# Interface replacements in a minibinder against a Bacteroidota sorting domain protein

The target was a secretion system C-terminal sorting domain-containing protein from Bacteroidota: MKLLYKIFLLAMLPLGFMVQDVKAQNVEQQRTLSTSDKKMIAYPIPANSAVYFKISVALRNEAKTVELVNVIGKTVAIQNINADGNDIVFGGLNQLPEGIYIGVMKNTEGKIIQTTKLMIQH

The starting design was an 88-residue helical minibinder: DEEDEEEEEEKLVELLIIILRFENGQYPPGFSKEEMREIFEKYLEYLKRYLERRLAEQKDEEKREELEEEYKEQVEKVVKLMEKFLED

In silico complex, binder last:
């Protein structure tokens, strides 16, 4: 029971990070800053044959790749983030089953720095 | 029923994101070994139920085999992750 509500709180922003009790305001401030300054937005929603990821300037400085991950946890596509500033595109989505997917952005160290949910519908 | 399945799918996605971070060494602060074990166990429970629902809907045998293989690979990866993380 107690762990279940911790998981629920963790999934809710600003969740588990919400307060470790000590410097709660500092942690909340950092998260708010990250959320407002660092964004990855998937469009269109739902996506049909292609999905685009718009990435804020702040994220482009850290980011290396975006992966599409299915609900089971398998990576189904990977794209590198180029310096050209164009939105990242995944095409050929017709071949993927309909459903929820996760865009997972990683930096050069392989750490996940952003995730976003998207829906593929044909 | 569909409302329950949608809620379970959302929970599965939330747990998957946590698992993906674990896989990359990004642990949420303040979790005990017991709490982390429960996360792994709940994730596997939700994943199994998700697979069962998708297989019930899928009639194409090749696609069913693909789903089962993806599930098996993910379970193997998560079990290894759980064993390494809880070993210490």
């Amino acid at each position: 029971m107690k762990l279940l509500y911790k998981i629920f709180l963790l999934a809710m922003l600003p969740l588990g990070f919400m307060v470790q009790d000590v410097k709660a305001q500092n942690v909340e401030q950092q998260r708010t800053l990250s959320t407002s300054d660092k964004k990855m937005i998937a469009y269109p929603i739902p996506a049909n044959s292609a999905v685009y990821f718009k990435i804020s300037v702040a994220l482009r400085n850290e980011a290396k790749t975006v992966e599409l991950v299915n609900v089971i946890g398998k990576t189904v596509a990977i794209q590198n983030i180029n310096a050209d500033g164009n939105d990242i595109v995944f095409g050929g989505l017709n071949q993927l089953p309909e459903g929820i997917y996760i865009g997972v952005m990683k930096n050069t160290e392989g750490k996940i720095i952003q995730t976003t949910k998207l829906m593929i519908q044909h | 029923d569909e409302e329950d399945e949608e809620e379970e799918e959302e929970k599965l996605v939330e747990l998957l994101i946590i698992i993906l971070r674990f896989e990359n060494g990004q642990y949420p602060p303040g979790f005990s070994k017991e709490e982390m074990r429960e996360i792994f166990e709940k994730y596997l429970e939700y994943l199994k139920r998700y697979l069962e629902r998708r297989l019930a809907e899928q009639k194409d045998e090749e696609k069913r085999e693909e789903l089962e293989e993806e599930y098996k690979e993910q379970v193997e990866k998560v079990v290894k992750l759980m064993e390494k993380f809880l070993e210490d």

The site combined a target loop (Val71, Ile72, Gly73 and Lys74), a strand surface (Ile100, Ile102 and Lys117) and a second loop around Ile112. Binder helix 1 lay across the strands, helices 2 and 3 met the Ile72 loop, and binder Arg21 and Gln26 reached the Ile112 loop.

All structures and outcomes here were predicted by a structural model and remain plausible but unmeasured. Each design was built on and compared with the baseline, the best design up to that point. Below, residues belong to the binder unless labelled as the target's.

## The Ile112 loop and neighbouring strands of the target

Put simply, Glu14→Arg, Gln26→Glu, Glu35→Tyr and Ile39→Glu made the binder stick less tightly in the prediction. Only position 26 had steady target contact. Glutamate kept the hydrogen bond to the backbone of target Ile112 but lost the packing against target Lys111 and Ile112, and the binder shifted. The replacements away from the interface may also have contributed.

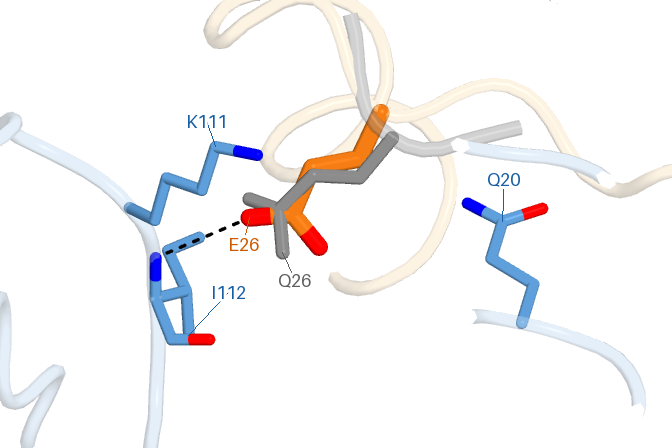
Gln26→Glu near target Lys111 and Ile112, with the old binder overlaid on the new pose, the old side chain gray, the new one orange and target residues blue. Each close-up shows one of several predicted models, with close polar atoms joined by dashes; the description keeps to bonds found in a majority of the models.

The variant with Val13→Ala, Asn24→Glu, Leu47→Ala and Glu57→Lys showed poorer predicted binding. The alanines only grazed their predecessors' partners: target Ile102 and Lys117 for position 13, and target Ile72 for position 47. Glu24 settled against target Ile112, but Arg21 and Gln26 stopped packing there, so the cost may have been spread across the site.

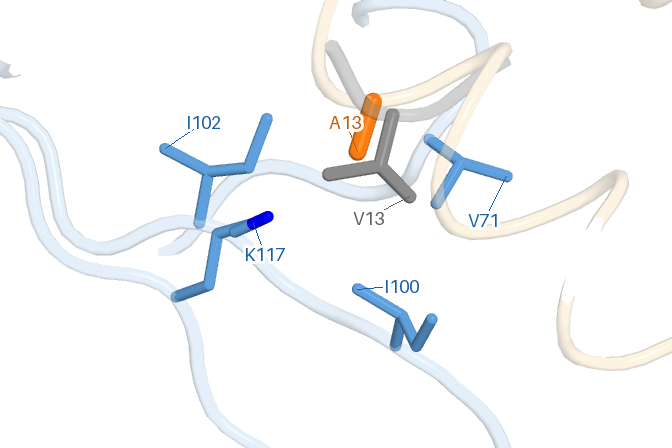
Val13→Ala among target Val71, Ile100, Ile102 and Lys117.

Introducing Ile17→Thr, Arg21→Ile, Asn24→Trp and Gln26→Glu sharply lowered predicted affinity. Positions 21 and 26 both lost their hydrogen bonds to the backbone of target Ile112, and position 17 moved from target Ile102 to Thr115. Trp24 lay against target Lys106 and Ile112, apparently without compensating.

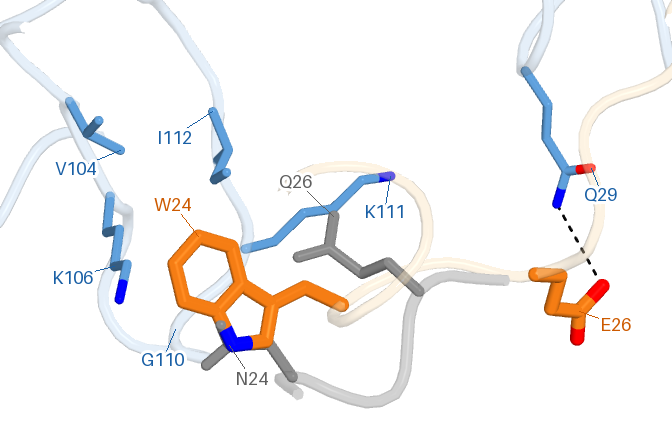
Asn24→Trp and Gln26→Glu near target Lys106, Gly110, Lys111 and Ile112.

The next design carried Leu12→Pro, Val13→Ala and Asn24→Arg, and its computed affinity worsened. Pro12 kept little of leucine's contact with target Val71, and proline also tends to disrupt helices. Ala13 still met target Ile102, while Arg24 brought a positive charge near target Lys106.

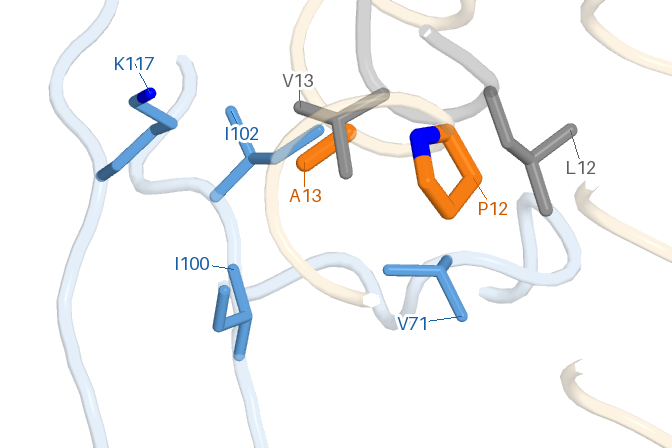
Val13→Ala and Leu12→Pro with target Val71, Ile100, Ile102 and Lys117.

Against the baseline, Leu15→Met, Gln26→Ser and Lys42→Leu left expected affinity about the same, and they were not retained. Ser26 preserved the hydrogen bond to the backbone of target Ile112 without glutamine's packing. That packing was perhaps dispensable, or offset in the shifted pose, where Met15 touched target Ile7 and Glu14 paired with target Lys117.

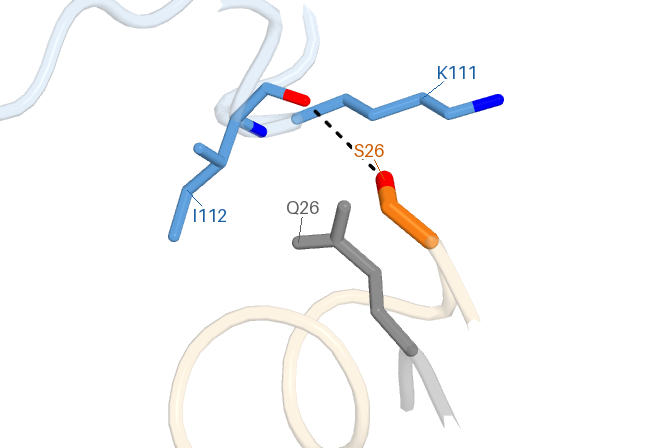
Gln26→Ser beside target Lys111 and Ile112.

## The two target loops, at Ile72 and Ile112

Together, Leu12→Gly, Glu34→Asp, Leu47→Tyr and Leu67→Val were predicted to make the binder hold far less tightly. Tyr47 still rested on target Ile72, but Gly12 had no side chain to cover target Val71, and the binder moved. The lost hydrophobic contact and glycine's low helix propensity were plausible causes.

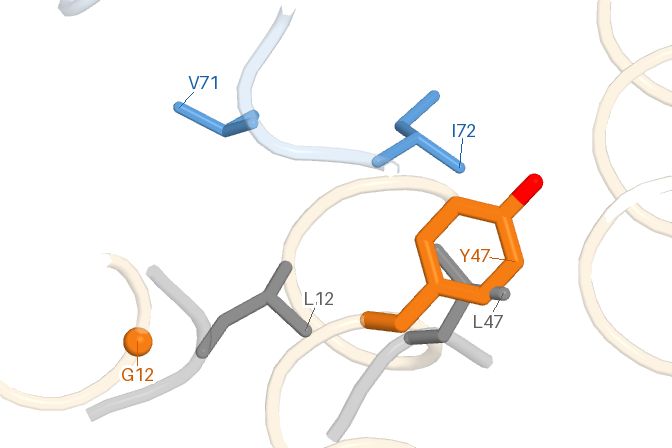
Leu47→Tyr and Leu12→Gly with target Val71 and Ile72.

The Leu16→Thr, Asn24→Arg and Lys77→Ser variant showed weaker modelled binding. Thr16 hydrogen-bonded to the backbone of target Val71, and Arg24 to that of target Gly110. However, Arg24 again approached the like-charged target Lys106, and in the altered pose target Ile72 lost its hydrogen bond from Tyr43 and its packing with Tyr50.

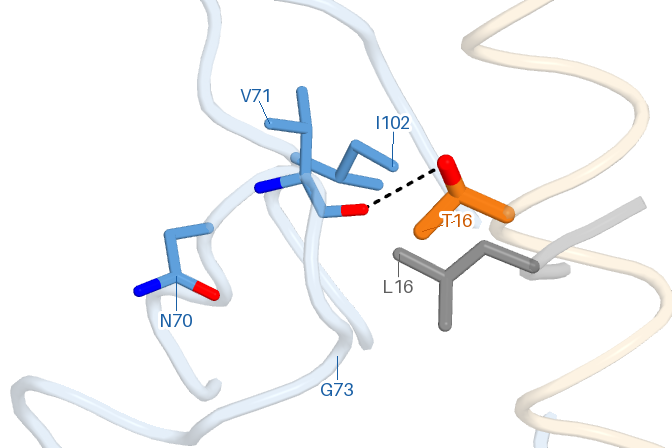
Leu16→Thr near target Asn70, Val71, Gly73 and Ile102.

Introducing Asn24→Glu, Pro28→Phe and Leu67→Arg lowered predicted affinity. Glu24 complemented target Lys106 with a salt bridge, and Arg67 reached target Pro97. Yet the binder shifted, separating Val13 from target Lys117 and Tyr50 from target Ile72. These losses may have outweighed the new charge pair.

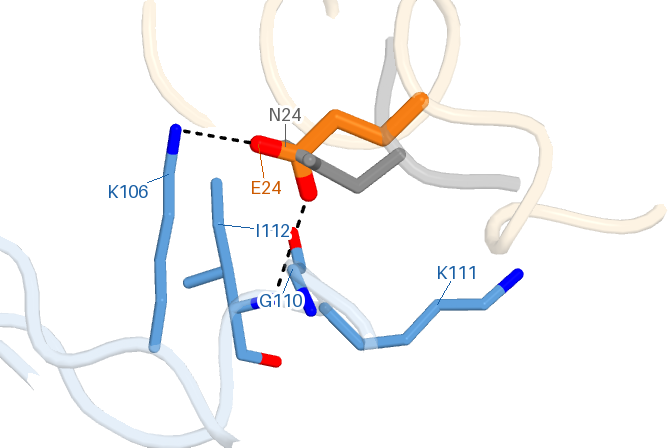
Asn24→Glu with target Lys106, Gly110, Lys111 and Ile112.

For Leu12→Arg, Leu16→Ala, Glu38→Lys and Glu70→Asp, computed affinity worsened greatly. Both leucines had covered target Val71, and neither the charged arginine nor the small alanine reproduced that packing, which probably explained much of the decline. Asp70 kept the salt bridge to target Lys74 but not the hydrogen bond to target Asn70.

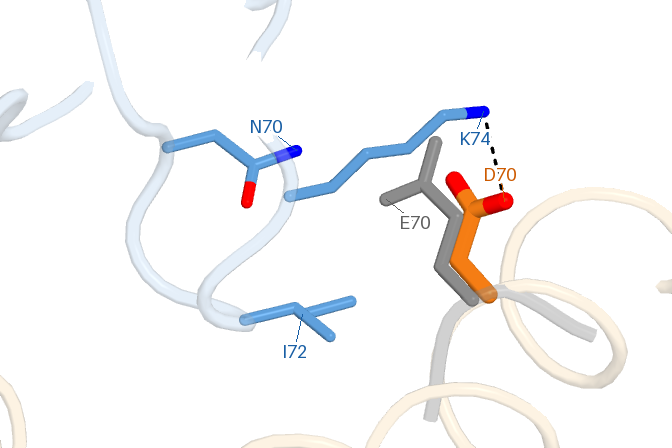
Glu70→Asp beside target Asn70, Ile72 and Lys74.

## Helix 1 and the target strands beside the Ile72 loop

Relative to the baseline, Glu6→Leu, Tyr50→Trp and Glu70→Asp raised predicted affinity. Leu6 brought a nonpolar side chain to the edge of target Ile100 and Met119, Trp50 offered a larger ring to target Val71 and Ile72, and Asp70 still paired with target Lys74. Glu9 gained a hydrogen bond to the backbone of target Ile100, although Glu10 lost its salt bridge to target Lys117. Better hydrophobic coverage was a likely reason, but no replacement was isolated. All three entered the baseline.

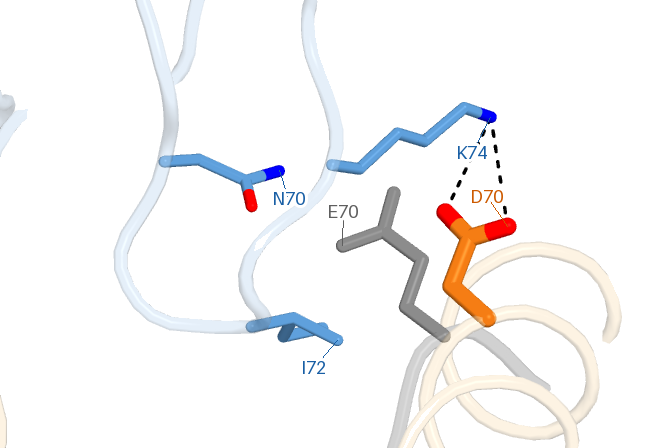
Glu70→Asp with target Asn70, Ile72 and Lys74.

In combination, Glu10→Met, Val13→Ala, Leu16→Ala and Gln74→Met were predicted to make the binder stick more tightly. Met10 spanned target Ile100 and Lys117, while Met74 gave target Ile72 a nonpolar partner. Both alanines made less contact than their predecessors, yet Leu6, Glu9 and Glu14 gained packing on target Met119, Gly99 and Lys117, respectively. Smaller side chains may have let helix 1 sit closer in this context, though both alanines had also appeared in poorer designs. This design became the baseline.

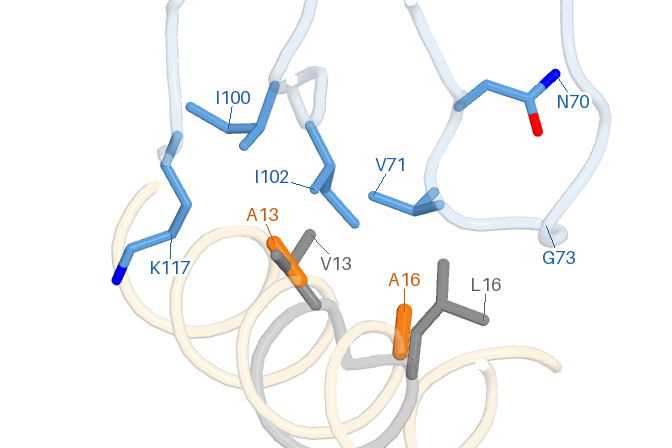
Val13→Ala and Leu16→Ala facing target Val71, Gly73, Ile100, Ile102 and Lys117.

The variant with Ala13→Leu, Glu66→His and Leu67→Lys showed much poorer predicted binding. Leu13 reached target Val71 and Ile102, but Leu6 left target Met119 and Glu9 lost its hydrogen bond to target Ile100, suggesting that the added bulk displaced helix 1. His66 also gave up a salt bridge to target Lys74.

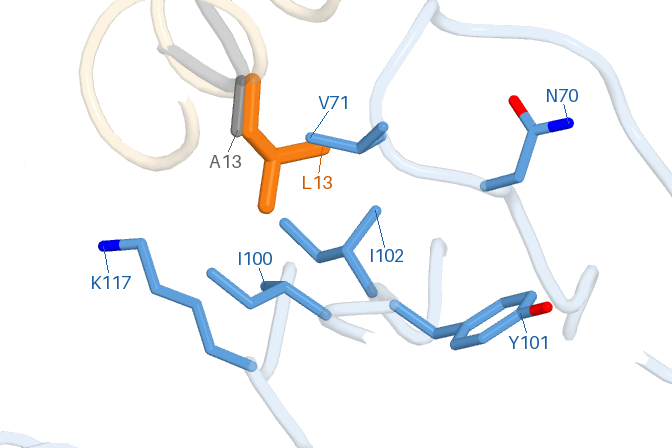
Ala13→Leu near target Val71, Ile100, Ile102 and Lys117, with the old binder overlaid on the new pose.

Introducing Leu6→Tyr, Leu12→Ala, Ala13→Leu and Met74→Phe greatly lowered expected affinity. Tyr6 and Phe74 still met target Met119 and Ile72, respectively, but Ala12 no longer reached target Val71. With leucine again at position 13, the pose changed and Glu9 lost the same hydrogen bond, consistent with crowding beneath the helix.

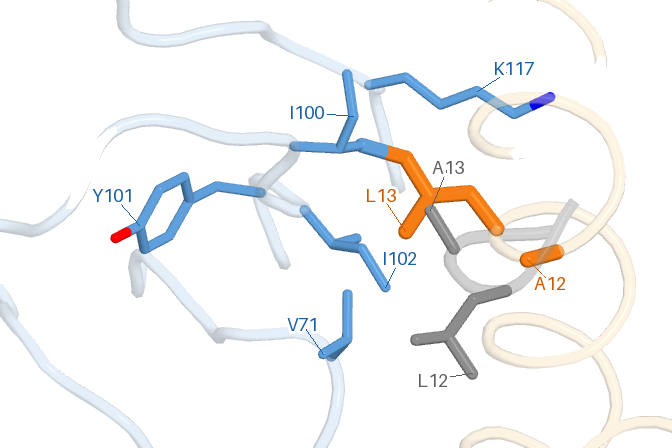
Ala13→Leu and Leu12→Ala near target Val71, Ile100, Ile102 and Lys117, with the old binder superimposed on the new pose.

Another design combined Met10→Arg, Ala13→Ile and Glu14→Gln, and modelled affinity fell steeply. Ile13 packed broadly across the site, but the binder moved. Arg10 lost methionine's packing on target Ile100 and Lys117, and neutral Gln14 could not keep the salt bridge to that lysine. Both bulk and a more positive helix face may have been unfavourable.

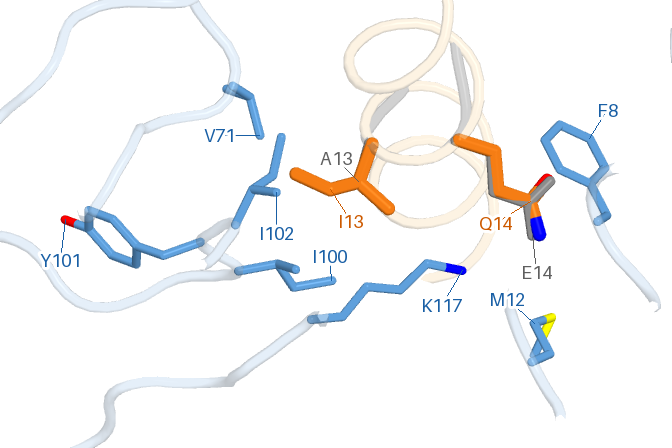
Ala13→Ile and Glu14→Gln near target Val71, Ile100, Ile102 and Lys117, with the old binder overlaid on the new pose.

## The end of helix 1 and the face of helix 2

Against the baseline, Leu20→His, Tyr43→Val, Leu47→Asp and Arg54→Ser sharply lowered predicted affinity. Position 20 left target Val69 for target Val104 and Ile112. Val43 lacked tyrosine's hydroxyl and lost the hydrogen bond to the backbone of target Val71. Asp47 placed a charge against the nonpolar target Ile72, probably at a desolvation cost.

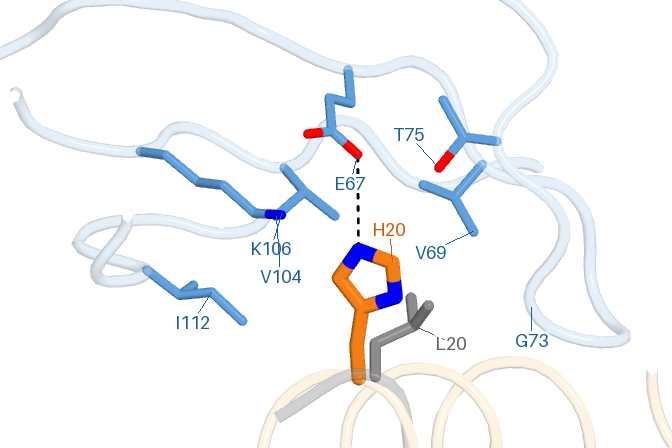
Leu20→His near target Val69, Val104 and Ile112, with the old binder superimposed on the new pose.

Put simply, Arg21→Tyr, Asn24→Lys, Leu47→Ala and Glu87→Ala left the binder's predicted grip about as before, and the baseline was kept. Tyr21 lost the hydrogen bond to target Ile112 but packed on both it and target Thr115. This may have balanced Ala47's slight contact with target Ile72 and Lys24's proximity to the like-charged target Lys106.

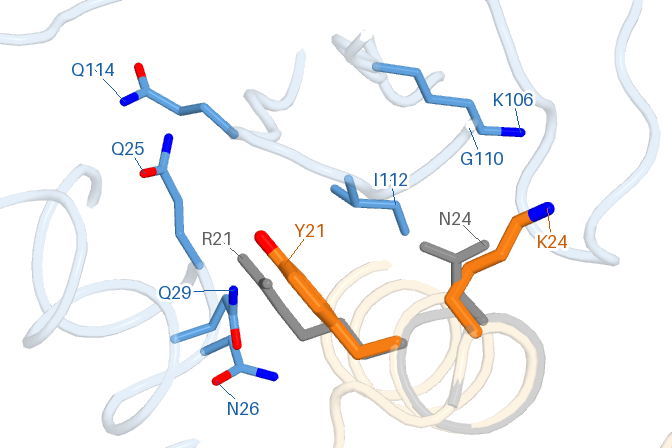
Arg21→Tyr and Asn24→Lys near target Lys106, Gly110 and Ile112, with the old binder overlaid on the new pose.

The Leu12→Phe, Leu20→Arg and Arg54→Trp variant showed far poorer computed binding. Phe12 covered target Val71 and Ile72, Trp54 met target Pro97, and Arg20 formed a salt bridge to target Glu67 and hydrogen bonds to target Gly73 and Thr75. However, Arg20 also approached target Lys106, Ala13 left target Ile102, and Arg21 lost its hydrogen bond to target Ile112. The contacts did not fully explain so large a decline.

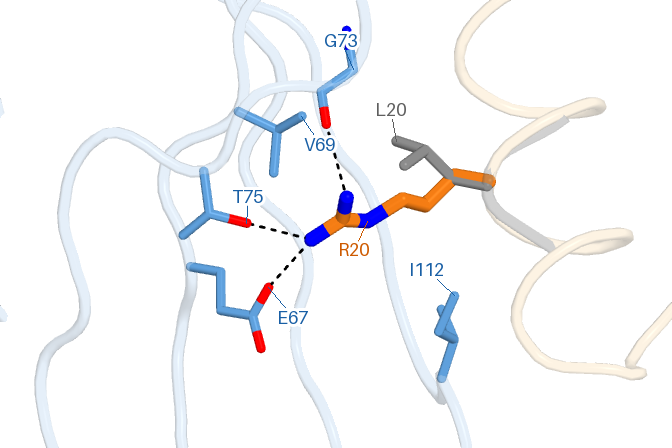
Leu20→Arg near target Glu67, Val69, Gly73 and Thr75, with the old binder superimposed on the new pose.

## The whole interface

The best design carried Glu6→Leu, Glu10→Met, Val13→Ala, Leu16→Ala, Tyr50→Trp, Glu70→Asp and Gln74→Met. It had a confidently modelled interface and was predicted to bind better than the starting design.

Its sequence was: DEEDELEEEMKLAELAIIILRFENGQYPPGFSKEEMREIFEKYLEYLKRWLERRLAEQKDEEKREELEEDYKEMVEKVVKLMEKFLED

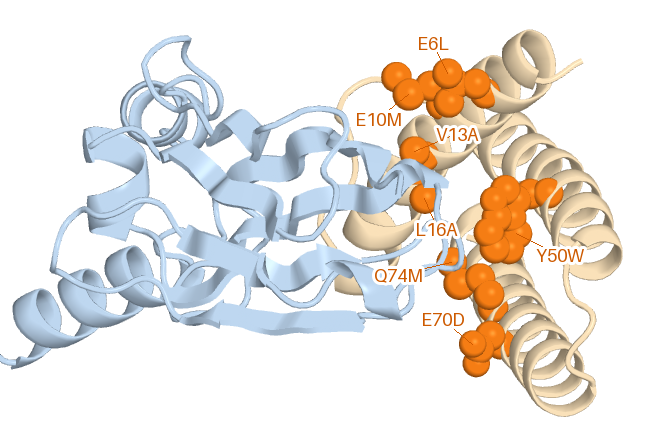
The final complex, with the target pale blue, the binder pale orange and side chains that differ from the start as orange spheres.

Because replacements always came in groups, preferences at single positions remained inferences. Over the target strands, the predictions favoured nonpolar Leu6, Met10, Ile17 and Leu20, with Glu9 bonding to the backbone of target Ile100 and Glu14 pairing with target Lys117. Alanines at 13 and 16 suited this arrangement, though not every background.

Around target Val71 and Ile72, they favoured hydrophobic cover from Leu12, Trp50 and Met74, a hydrogen bond from Tyr43, and acidic residues at 66 and 70 facing target Lys74. At target Ile112, designs that held or improved their predicted affinity kept a backbone hydrogen bond from position 21 or 26. Serine at 26, tyrosine at 21 and alanine at 47 could be tolerated.

The predictions argued against replacing Leu12, placing leucine or isoleucine at 13, putting histidine or arginine at 20, or using glutamate at 26 or aspartate at 47. New polar contacts were not enough when established packing was lost.